The target is an alpha/beta hydrolase family protein from Solimicrobium silvestre.

Target sequence: MANMSHFKRLPSIQIPTKVIAGELDVSCPPELMRNDIAQQIPNARMHVIAGATHMISLTKPVELAALLLEK

Starting minibinder sequence: GSASIKEKEDGSLKIFVKSKKGKEYEIEIKDYDPEASPDSESFLIHQDKDGYAFILFSSFSLEALKNLAEVLLEKLNN

Modelled complex:
Amino acid sequence: MANMSHFKRLPSIQIPTKVIAGELDVSCPPELMRNDIAQQIPNARMHVIAGATHMISLTKPVELAALLLEK
Amino acid sequence: GSASIKEKEDGSLKIFVKSKKGKEYEIEIKDYDPEASPDSESFLIHQDKDGYAFILFSSFSLEALKNLAEVLLEKLNN
Repeated sequence: MANMSHFKRLPSIQIPTKVIAGELDVSCPPELMRNDIAQQIPNARMHVIAGATHMISLTKPVELAALLLEK
Repeated sequence: GSASIKEKEDGSLKIFVKSKKGKEYEIEIKDYDPEASPDSESFLIHQDKDGYAFILFSSFSLEALKNLAEVLLEKLNN
């Protein structure tokens, strides 16, 4: 289970935020990322990468790079 | 163009990419631990000059991060 202590300040994030999760991630699954991260940030959008596991940069590097470069 | 990865003293990594035309992109991976197990978590926070951020939790290996940097460079060189 991921250590979520870094996110005590999520409501204070005021800038537009893209929250990214892997579809097949069992450690940080999309529903957890939506409920615990994206919904706690005022201007967040949720993105799920199909076929990605917890090692997103290993399993879906092209898709991750595209999301990082897209605004 | 060029791509580089630099480990900072606070345990984070910075990926810096500069395209052949001089377009620059950087991302910072917080809480990177090179000695952690493959299932350890790191998260990525990147803020560009326009104030946009990214949050994900993922395991990162150095080899996977080097490949990500190369993919970023290729996309910037388009």

All structures and binding changes here are predicted by a computational model, not measured.

## Mutant 1

Problem: Does mutating the binder with Phe54Leu + Ser58Ala hurt its predicted binding?

Solution: No, predicted binding is essentially unchanged, and the starting design remains the parent. Binder Leu54 keeps the ring's contacts with target Lys18 and Leu68 and adds Ile20. Binder Ala58 gives up hydrogen bonds to the backbone of target His54 and Ile56, a loss that seems tolerable or compensated.

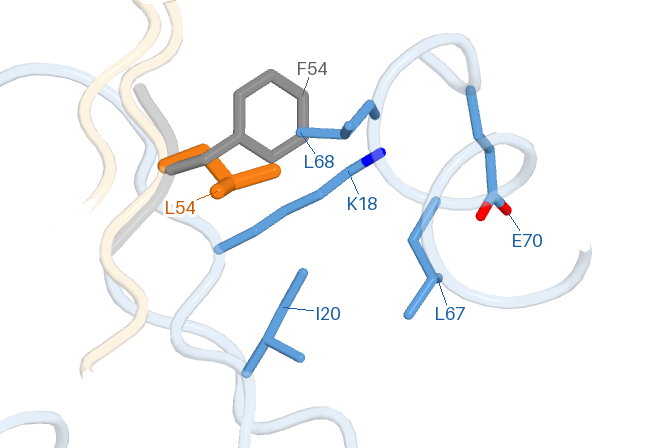
Phe54Leu, with the old side chain gray, the new one orange, and target residues including Lys18, Ile20 and Leu68 blue. Each close-up shows one of several predicted models, with close polar atoms joined by dashes; the text goes by what most predictions agree on, which may be fewer bonds.

## Mutant 2

Problem: What does Ala53Glu + Leu68Lys do to the interaction?

Solution: It greatly loosens the predicted interaction, leaving no reliable pose. In the parent, binder Ala53 sits against target Ile15 and Thr17, and binder Leu68 against target Leu64 and Ala65. Burying charge at either largely nonpolar site is probably costly.

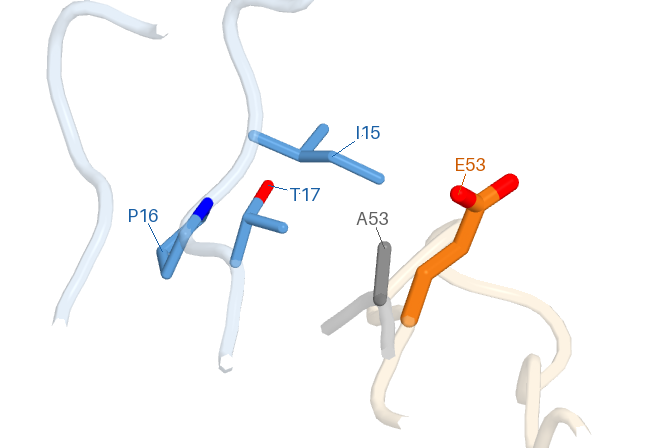
Ala53Glu laid onto the parent's pose, beside target Ile15, Pro16 and Thr17.

## Mutant 3

Problem: Is Glu41Ile + Asn67Leu + Leu72Trp predicted to be affinity-enhancing, affinity-reducing or neutral?

Solution: Affinity-reducing, in the model. Binder Leu67 gains packing with target Pro61, but binder Ile41 loses a hydrogen bond to target Ala2. Binder Trp72 loses target Ala65, and binder Tyr25 leaves target Leu68 and Leu69. The bulky indole may disturb that patch.

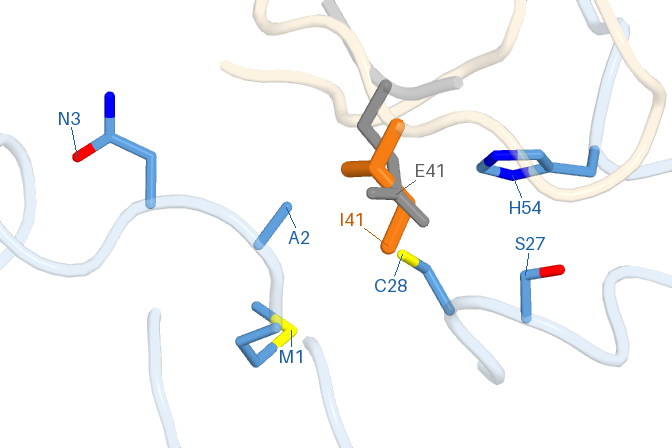
Glu41Ile near target Ala2, Cys28 and His54.

## Mutant 4

Problem: What does Leu56Met + Leu68Tyr do to binding?

Solution: It impairs predicted binding. Binder Met56 keeps leucine's partners, while binder Tyr68 adds target Ser57 and Pro61. However, binder Leu44, Ala64 and Val71 each lose a contact, suggesting that the ring displaces surrounding packing.

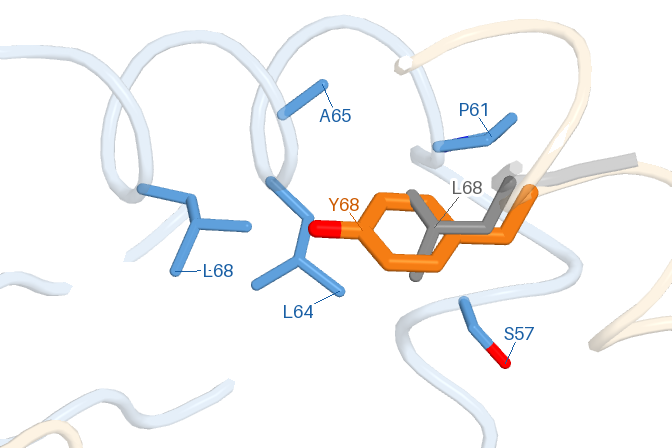
Leu68Tyr among target Ser57, Pro61, Leu64 and Ala65.

## Mutant 5

Problem: How would you characterise the effect of Tyr25Ala + Asp50Glu?

Solution: Neutral: modelled binding is about the same, so the parent stays. Binder Glu50 preserves the salt bridge to target Lys71. Removing the tyrosine costs packing and a hydrogen bond at target Leu68, but binder Ile27 now touches that residue and may compensate.

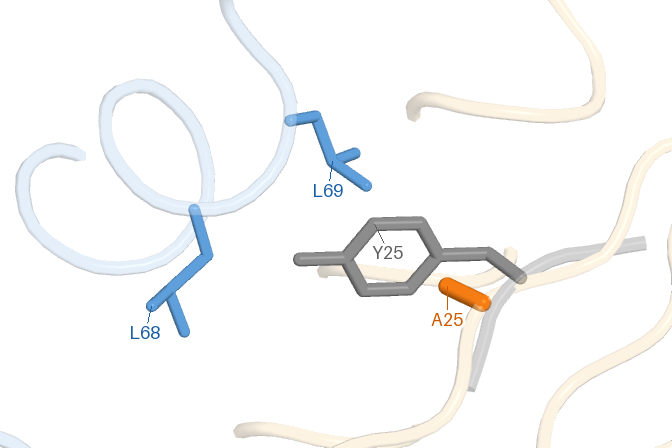
Tyr25Ala beside target Leu68 and Leu69.

## Mutant 6

Problem: Would ordering Leu72Phe + Lys75Asp give me a better binder?

Solution: No, a far worse one is predicted, with no dependable pose. Binder Leu72 and Lys75 originally share target Ala65 and Leu69, with lysine also reaching target Val62 and Ala66. Short, charged aspartate probably cannot replace lysine's long hydrocarbon stem, and phenylalanine may also fit poorly.

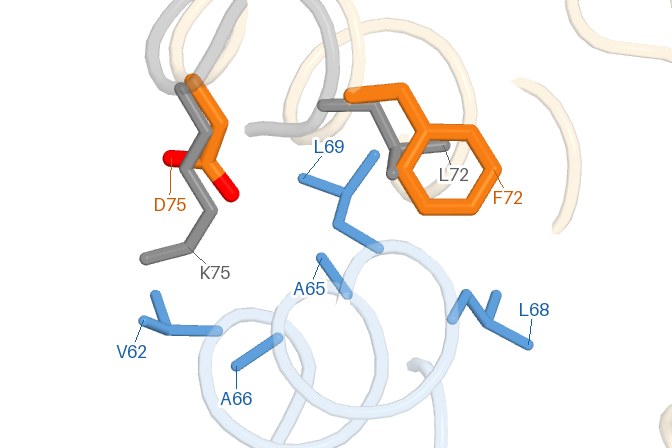
Leu72Phe + Lys75Asp near target Val62, Ala65, Ala66 and Leu69.

## Mutant 7

Problem: Does Ala53Gly + Leu68Ile hurt binding?

Solution: Yes, it hurts predicted binding, and the pose becomes uncertain. In the parent, binder Ala53 pairs its backbone with target Pro16 and Lys18. Glycine may make that strand too flexible, while beta-branched isoleucine may suit the binder's helix less than leucine does.

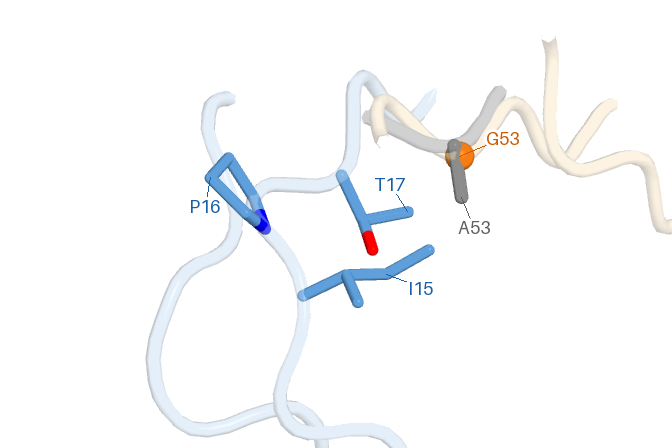
Ala53Gly beside target Ile15, Pro16 and Thr17.

## Mutant 8

Problem: What does Glu41Asp + Leu72Glu do to the interaction?

Solution: It loosens the modelled interaction severely, and the binder cannot be placed reliably. Binder Glu72 would put charge against nonpolar target Ala65 and Leu69, a likely penalty. The shorter binder Asp41 might also miss the hydrogen bond to target Ala2.

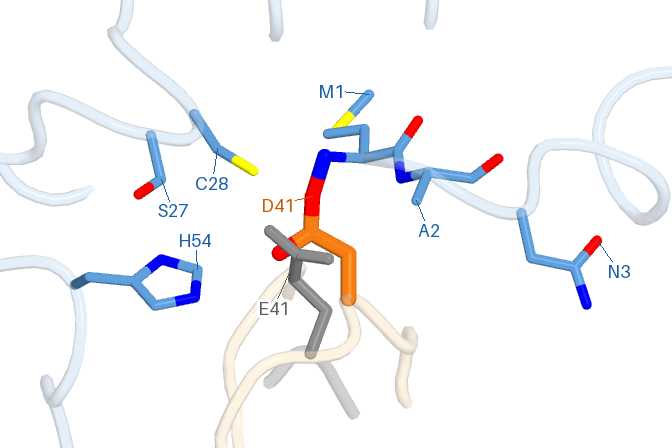
Glu41Asp near target Ala2, Cys28 and His54.

## Mutant 9

Problem: How would you classify the predicted affinity effect of Phe57Trp + Ser58Ala + Lys75Trp?

Solution: It is computed to be affinity-reducing, without a trustworthy pose. The parent's Phe57 nestles among target Phe7, Cys28, Met33 and Ile37, where tryptophan may be too large. Ser58Ala is tolerated in mutant 1, so suspicion falls on either tryptophan.

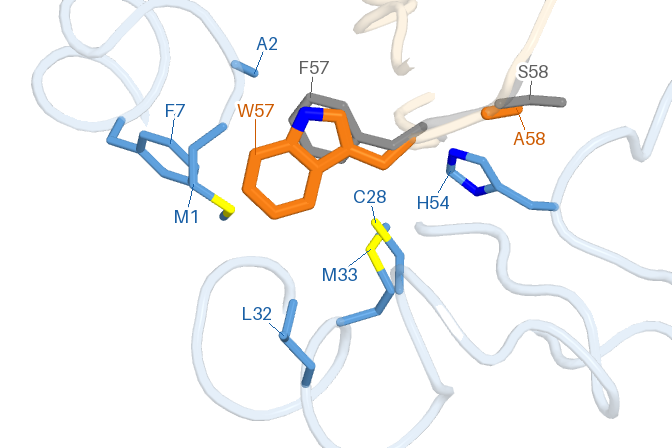
Phe57Trp + Ser58Ala near target Phe7, Cys28, Met33 and His54.

## Mutant 10

Problem: What does Tyr25Phe + Phe43Leu do to binding?

Solution: It enhances predicted binding, and this mutant becomes the parent. Binder Phe25 still covers target Leu68 and Leu69, and binder Leu43 still meets target His6. The hydrogen bond to the backbone of target Leu68 passes from binder Tyr25 to binder Tyr52. These similar contacts do not clearly explain the gain.

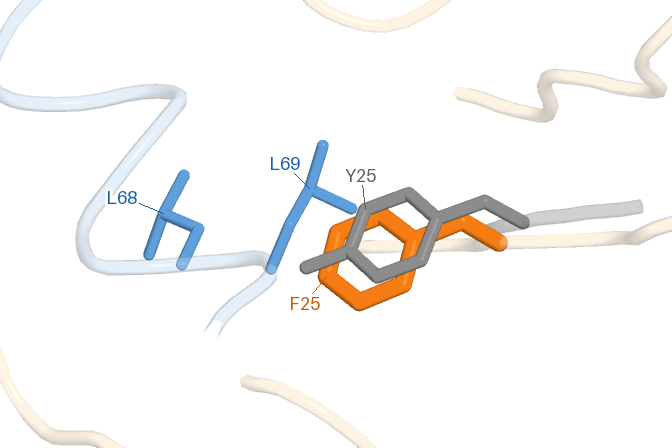
Tyr25Phe beside target Leu68 and Leu69.

## Mutant 11

Problem: How would you characterise the effect of Asp39Glu + Leu68Tyr?

Solution: Unfavourable: predicted binding suffers. Binder position 39 has little target contact either way. Binder Tyr68 again adds target Ser57 and Pro61 while binder Val71 loses target Ala65, echoing mutant 4 and suggesting crowding between the helices.

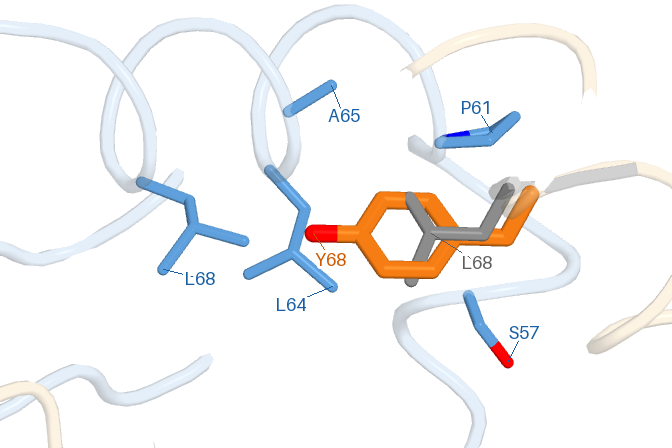
Leu68Tyr among target Ser57, Pro61, Leu64 and Ala65.

## Mutant 12

Problem: Would ordering Glu41Ala + Leu72Ile give me a better binder?

Solution: No, an equivalent one is expected, so the parent stays. Binder Ile72 retains target Ala65 and Leu69, as suits a similarly sized aliphatic residue. Binder Ala41 loses hydrogen bonds to the backbone of target Met1 and Ala2, which appear dispensable.

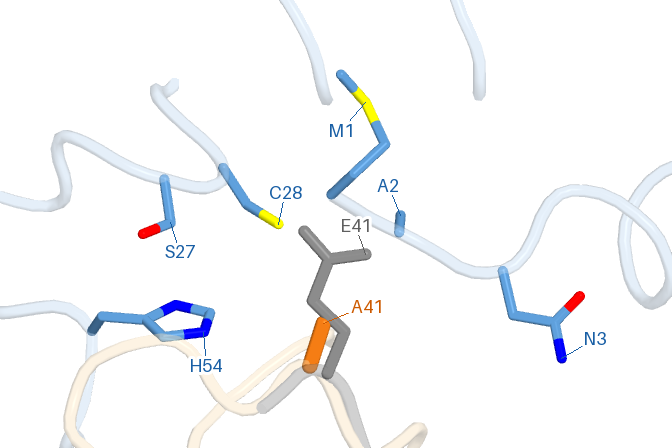
Glu41Ala near target Met1, Ala2 and His54.

## Mutant 13

Problem: Does Leu43Ala + Leu44Gln hurt binding?

Solution: Yes, it hurts predicted binding badly. Binder position 43 trades target His6 for Phe7, and binder position 44 loses a glancing contact with target Leu68. Such small changes hardly explain the drop, though the leucines may support the binder's own fold.

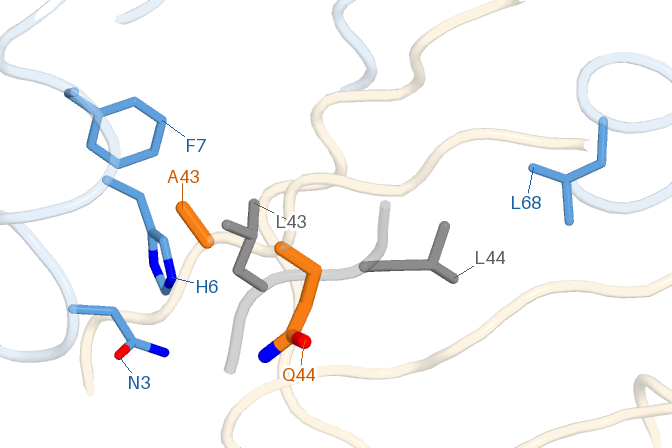
Leu43Ala + Leu44Gln with target His6, Phe7 and Leu68.

## Mutant 14

Problem: What does Tyr52Glu + Leu56Met + Ala64Asp do to the interaction?

Solution: It tightens the predicted interaction, and all three mutations enter the parent. Binder Glu52 exchanges tyrosine's contacts with target Pro16 and Leu68 for a salt bridge to target Lys18. Binder Met56 extends packing from target Ile20 to Ile56 and Leu64, while binder Asp64 keeps target Ser57 and Leu58. Charge pairing and fuller packing may both help, but neither is isolated.

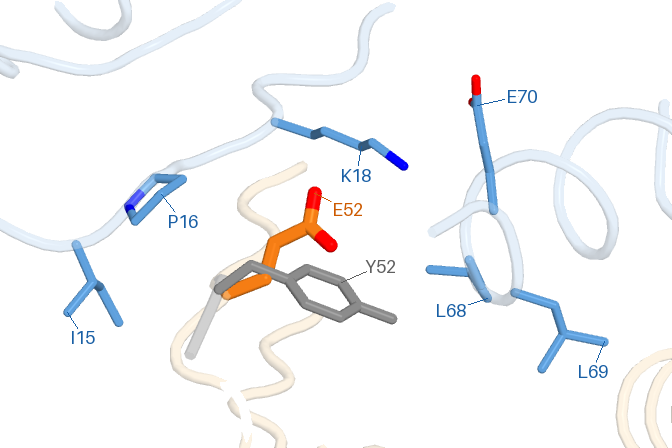
Tyr52Glu near target Pro16, Lys18 and Leu68.

## Mutant 15

Problem: Is Ser59Thr + Leu72Phe predicted to be affinity-enhancing, affinity-reducing or neutral?

Solution: Affinity-reducing, by prediction. Binder Thr59 keeps target His54 and Met55, and binder Phe72 keeps target Ala65, Leu68 and Leu69. Binder Ser40, Glu41 and Leu43 lose contacts, but the mutated sites themselves show no clear cause.

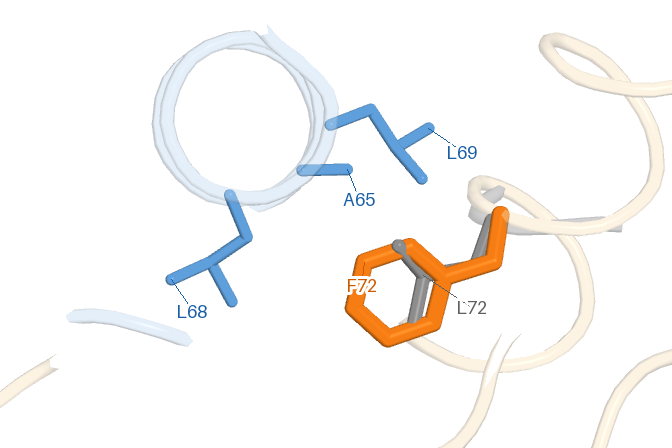
Leu72Phe beside target Ala65, Leu68 and Leu69.

## Mutant 16

Problem: What does Phe25Leu + Asp64Glu do to binding?

Solution: It impairs modelled binding. Binder Leu25 loses target Leu68 and only grazes Leu69, while binder Glu64 keeps target Leu58 but loses Ser57. Since alanine at binder position 25 is tolerated in mutant 5, losing the ring may not be the whole explanation.

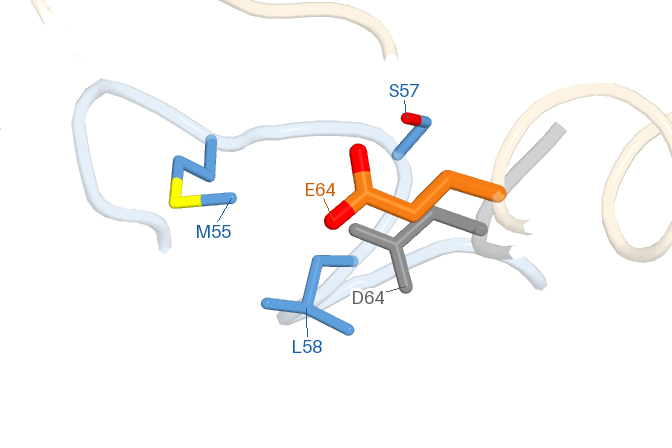
Asp64Glu near target Met55, Ser57 and Leu58.

## Mutant 17

Problem: How would you characterise the effect of Ala36Phe + Phe60Trp?

Solution: Favourable: predicted binding improves, making this the parent. Binder Ala36 only brushes target Met55, whereas phenylalanine reaches from that loop to target Leu10 and Ile13. Binder Trp60 has less contact with target Ser57 than its predecessor. The new hydrophobic contact is a plausible cause, though neither mutation is tested alone.

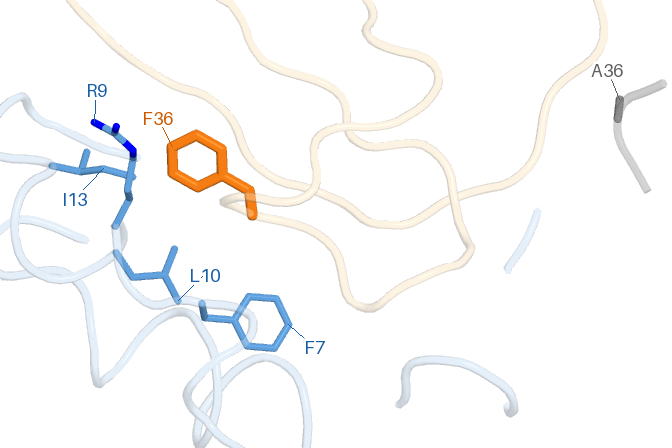
Ala36Phe near target Leu10 and Ile13, with the earlier binder laid onto the mutant's pose.

## Mutant 18

Problem: Would ordering Ser37Pro + Lys75Met give me a better binder?

Solution: No, the model predicts an equivalent one, and the parent stays. Binder position 37 loses only a faint contact with target Phe7. Binder Met75 covers target Val62, Ala65, Ala66 and Leu69 just as lysine does, suggesting that chain length matters more here than positive charge.

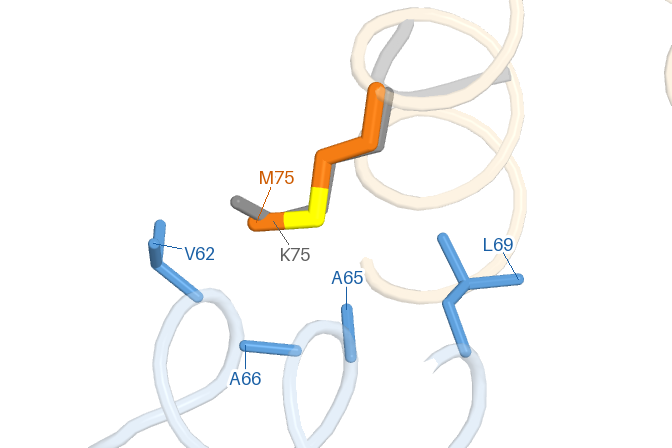
Lys75Met against target Val62, Ala65, Ala66 and Leu69.

## Mutant 19

Problem: Does Gln47Phe + Glu52Tyr + Phe57Thr hurt binding?

Solution: Yes, it hurts predicted binding. Binder Phe47 loses target Ile15, and binder Tyr52 forfeits the salt bridge to target Lys18. Binder Thr57 keeps target Cys28 and Met33 but loses Met1, Phe7, Ile37 and a hydrogen bond to His54. Threonine probably underfills that pocket, although any of the three could contribute.

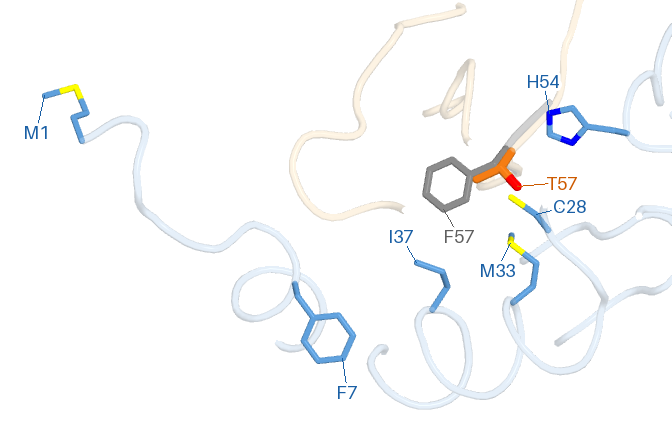
Phe57Thr among target Phe7, Cys28, Met33 and Ile37.

## What the target wants

The best design is mutant 17, carrying Tyr25Phe + Ala36Phe + Phe43Leu + Tyr52Glu + Leu56Met + Phe60Trp + Ala64Asp. It is predicted to bind far better than the start, with a confidently modelled interface.

Final sequence: GSASIKEKEDGSLKIFVKSKKGKEFEIEIKDYDPEFSPDSESLLIHQDKDGEAFIMFSSWSLEDLKNLAEVLLEKLNN

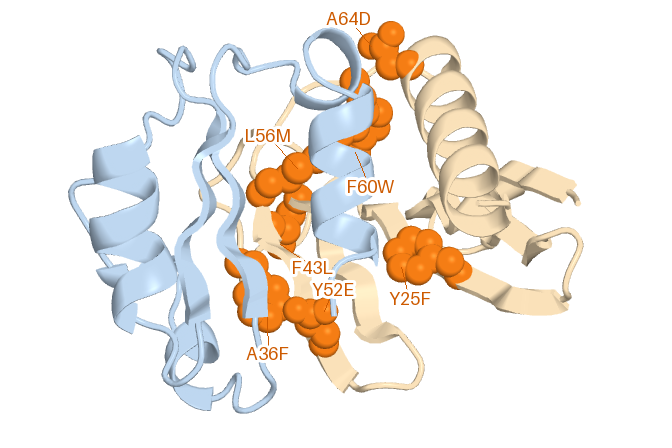
The final complex, with the target pale blue, the binder pale orange and side chains that differ from the start as orange spheres.

The predictions favour a binder strand whose Ala53 and Ile55 pair with the backbone of target Pro16, Lys18 and Ile20. Around it, they favour an acidic binder Glu52 opposite target Lys18, a flexible, nonpolar binder Met56 against target Ile20, Ile56 and Leu64, and an aromatic binder Phe57 in the pocket around target Met33. Binder Phe25 and Phe36 extend the hydrophobic cover to target Leu68 and Leu10, respectively.

On the binder's helix, the predictions favour leucine at 68, leucine or isoleucine at 72, and a long lysine or methionine at 75, all facing the nonpolar surface around target Ala65. The side chains at binder positions 41 and 58 appear less critical.

Because the mutations come in groups, the warnings are inferences. In the binder, the predictions disfavour charge at 53, 68 or 72, aromatic rings at 68 or 72, glycine at 53, aspartate or tryptophan at 75, a much larger or smaller residue at 57, and stripping hydrophobic bulk from 43 and 44 together.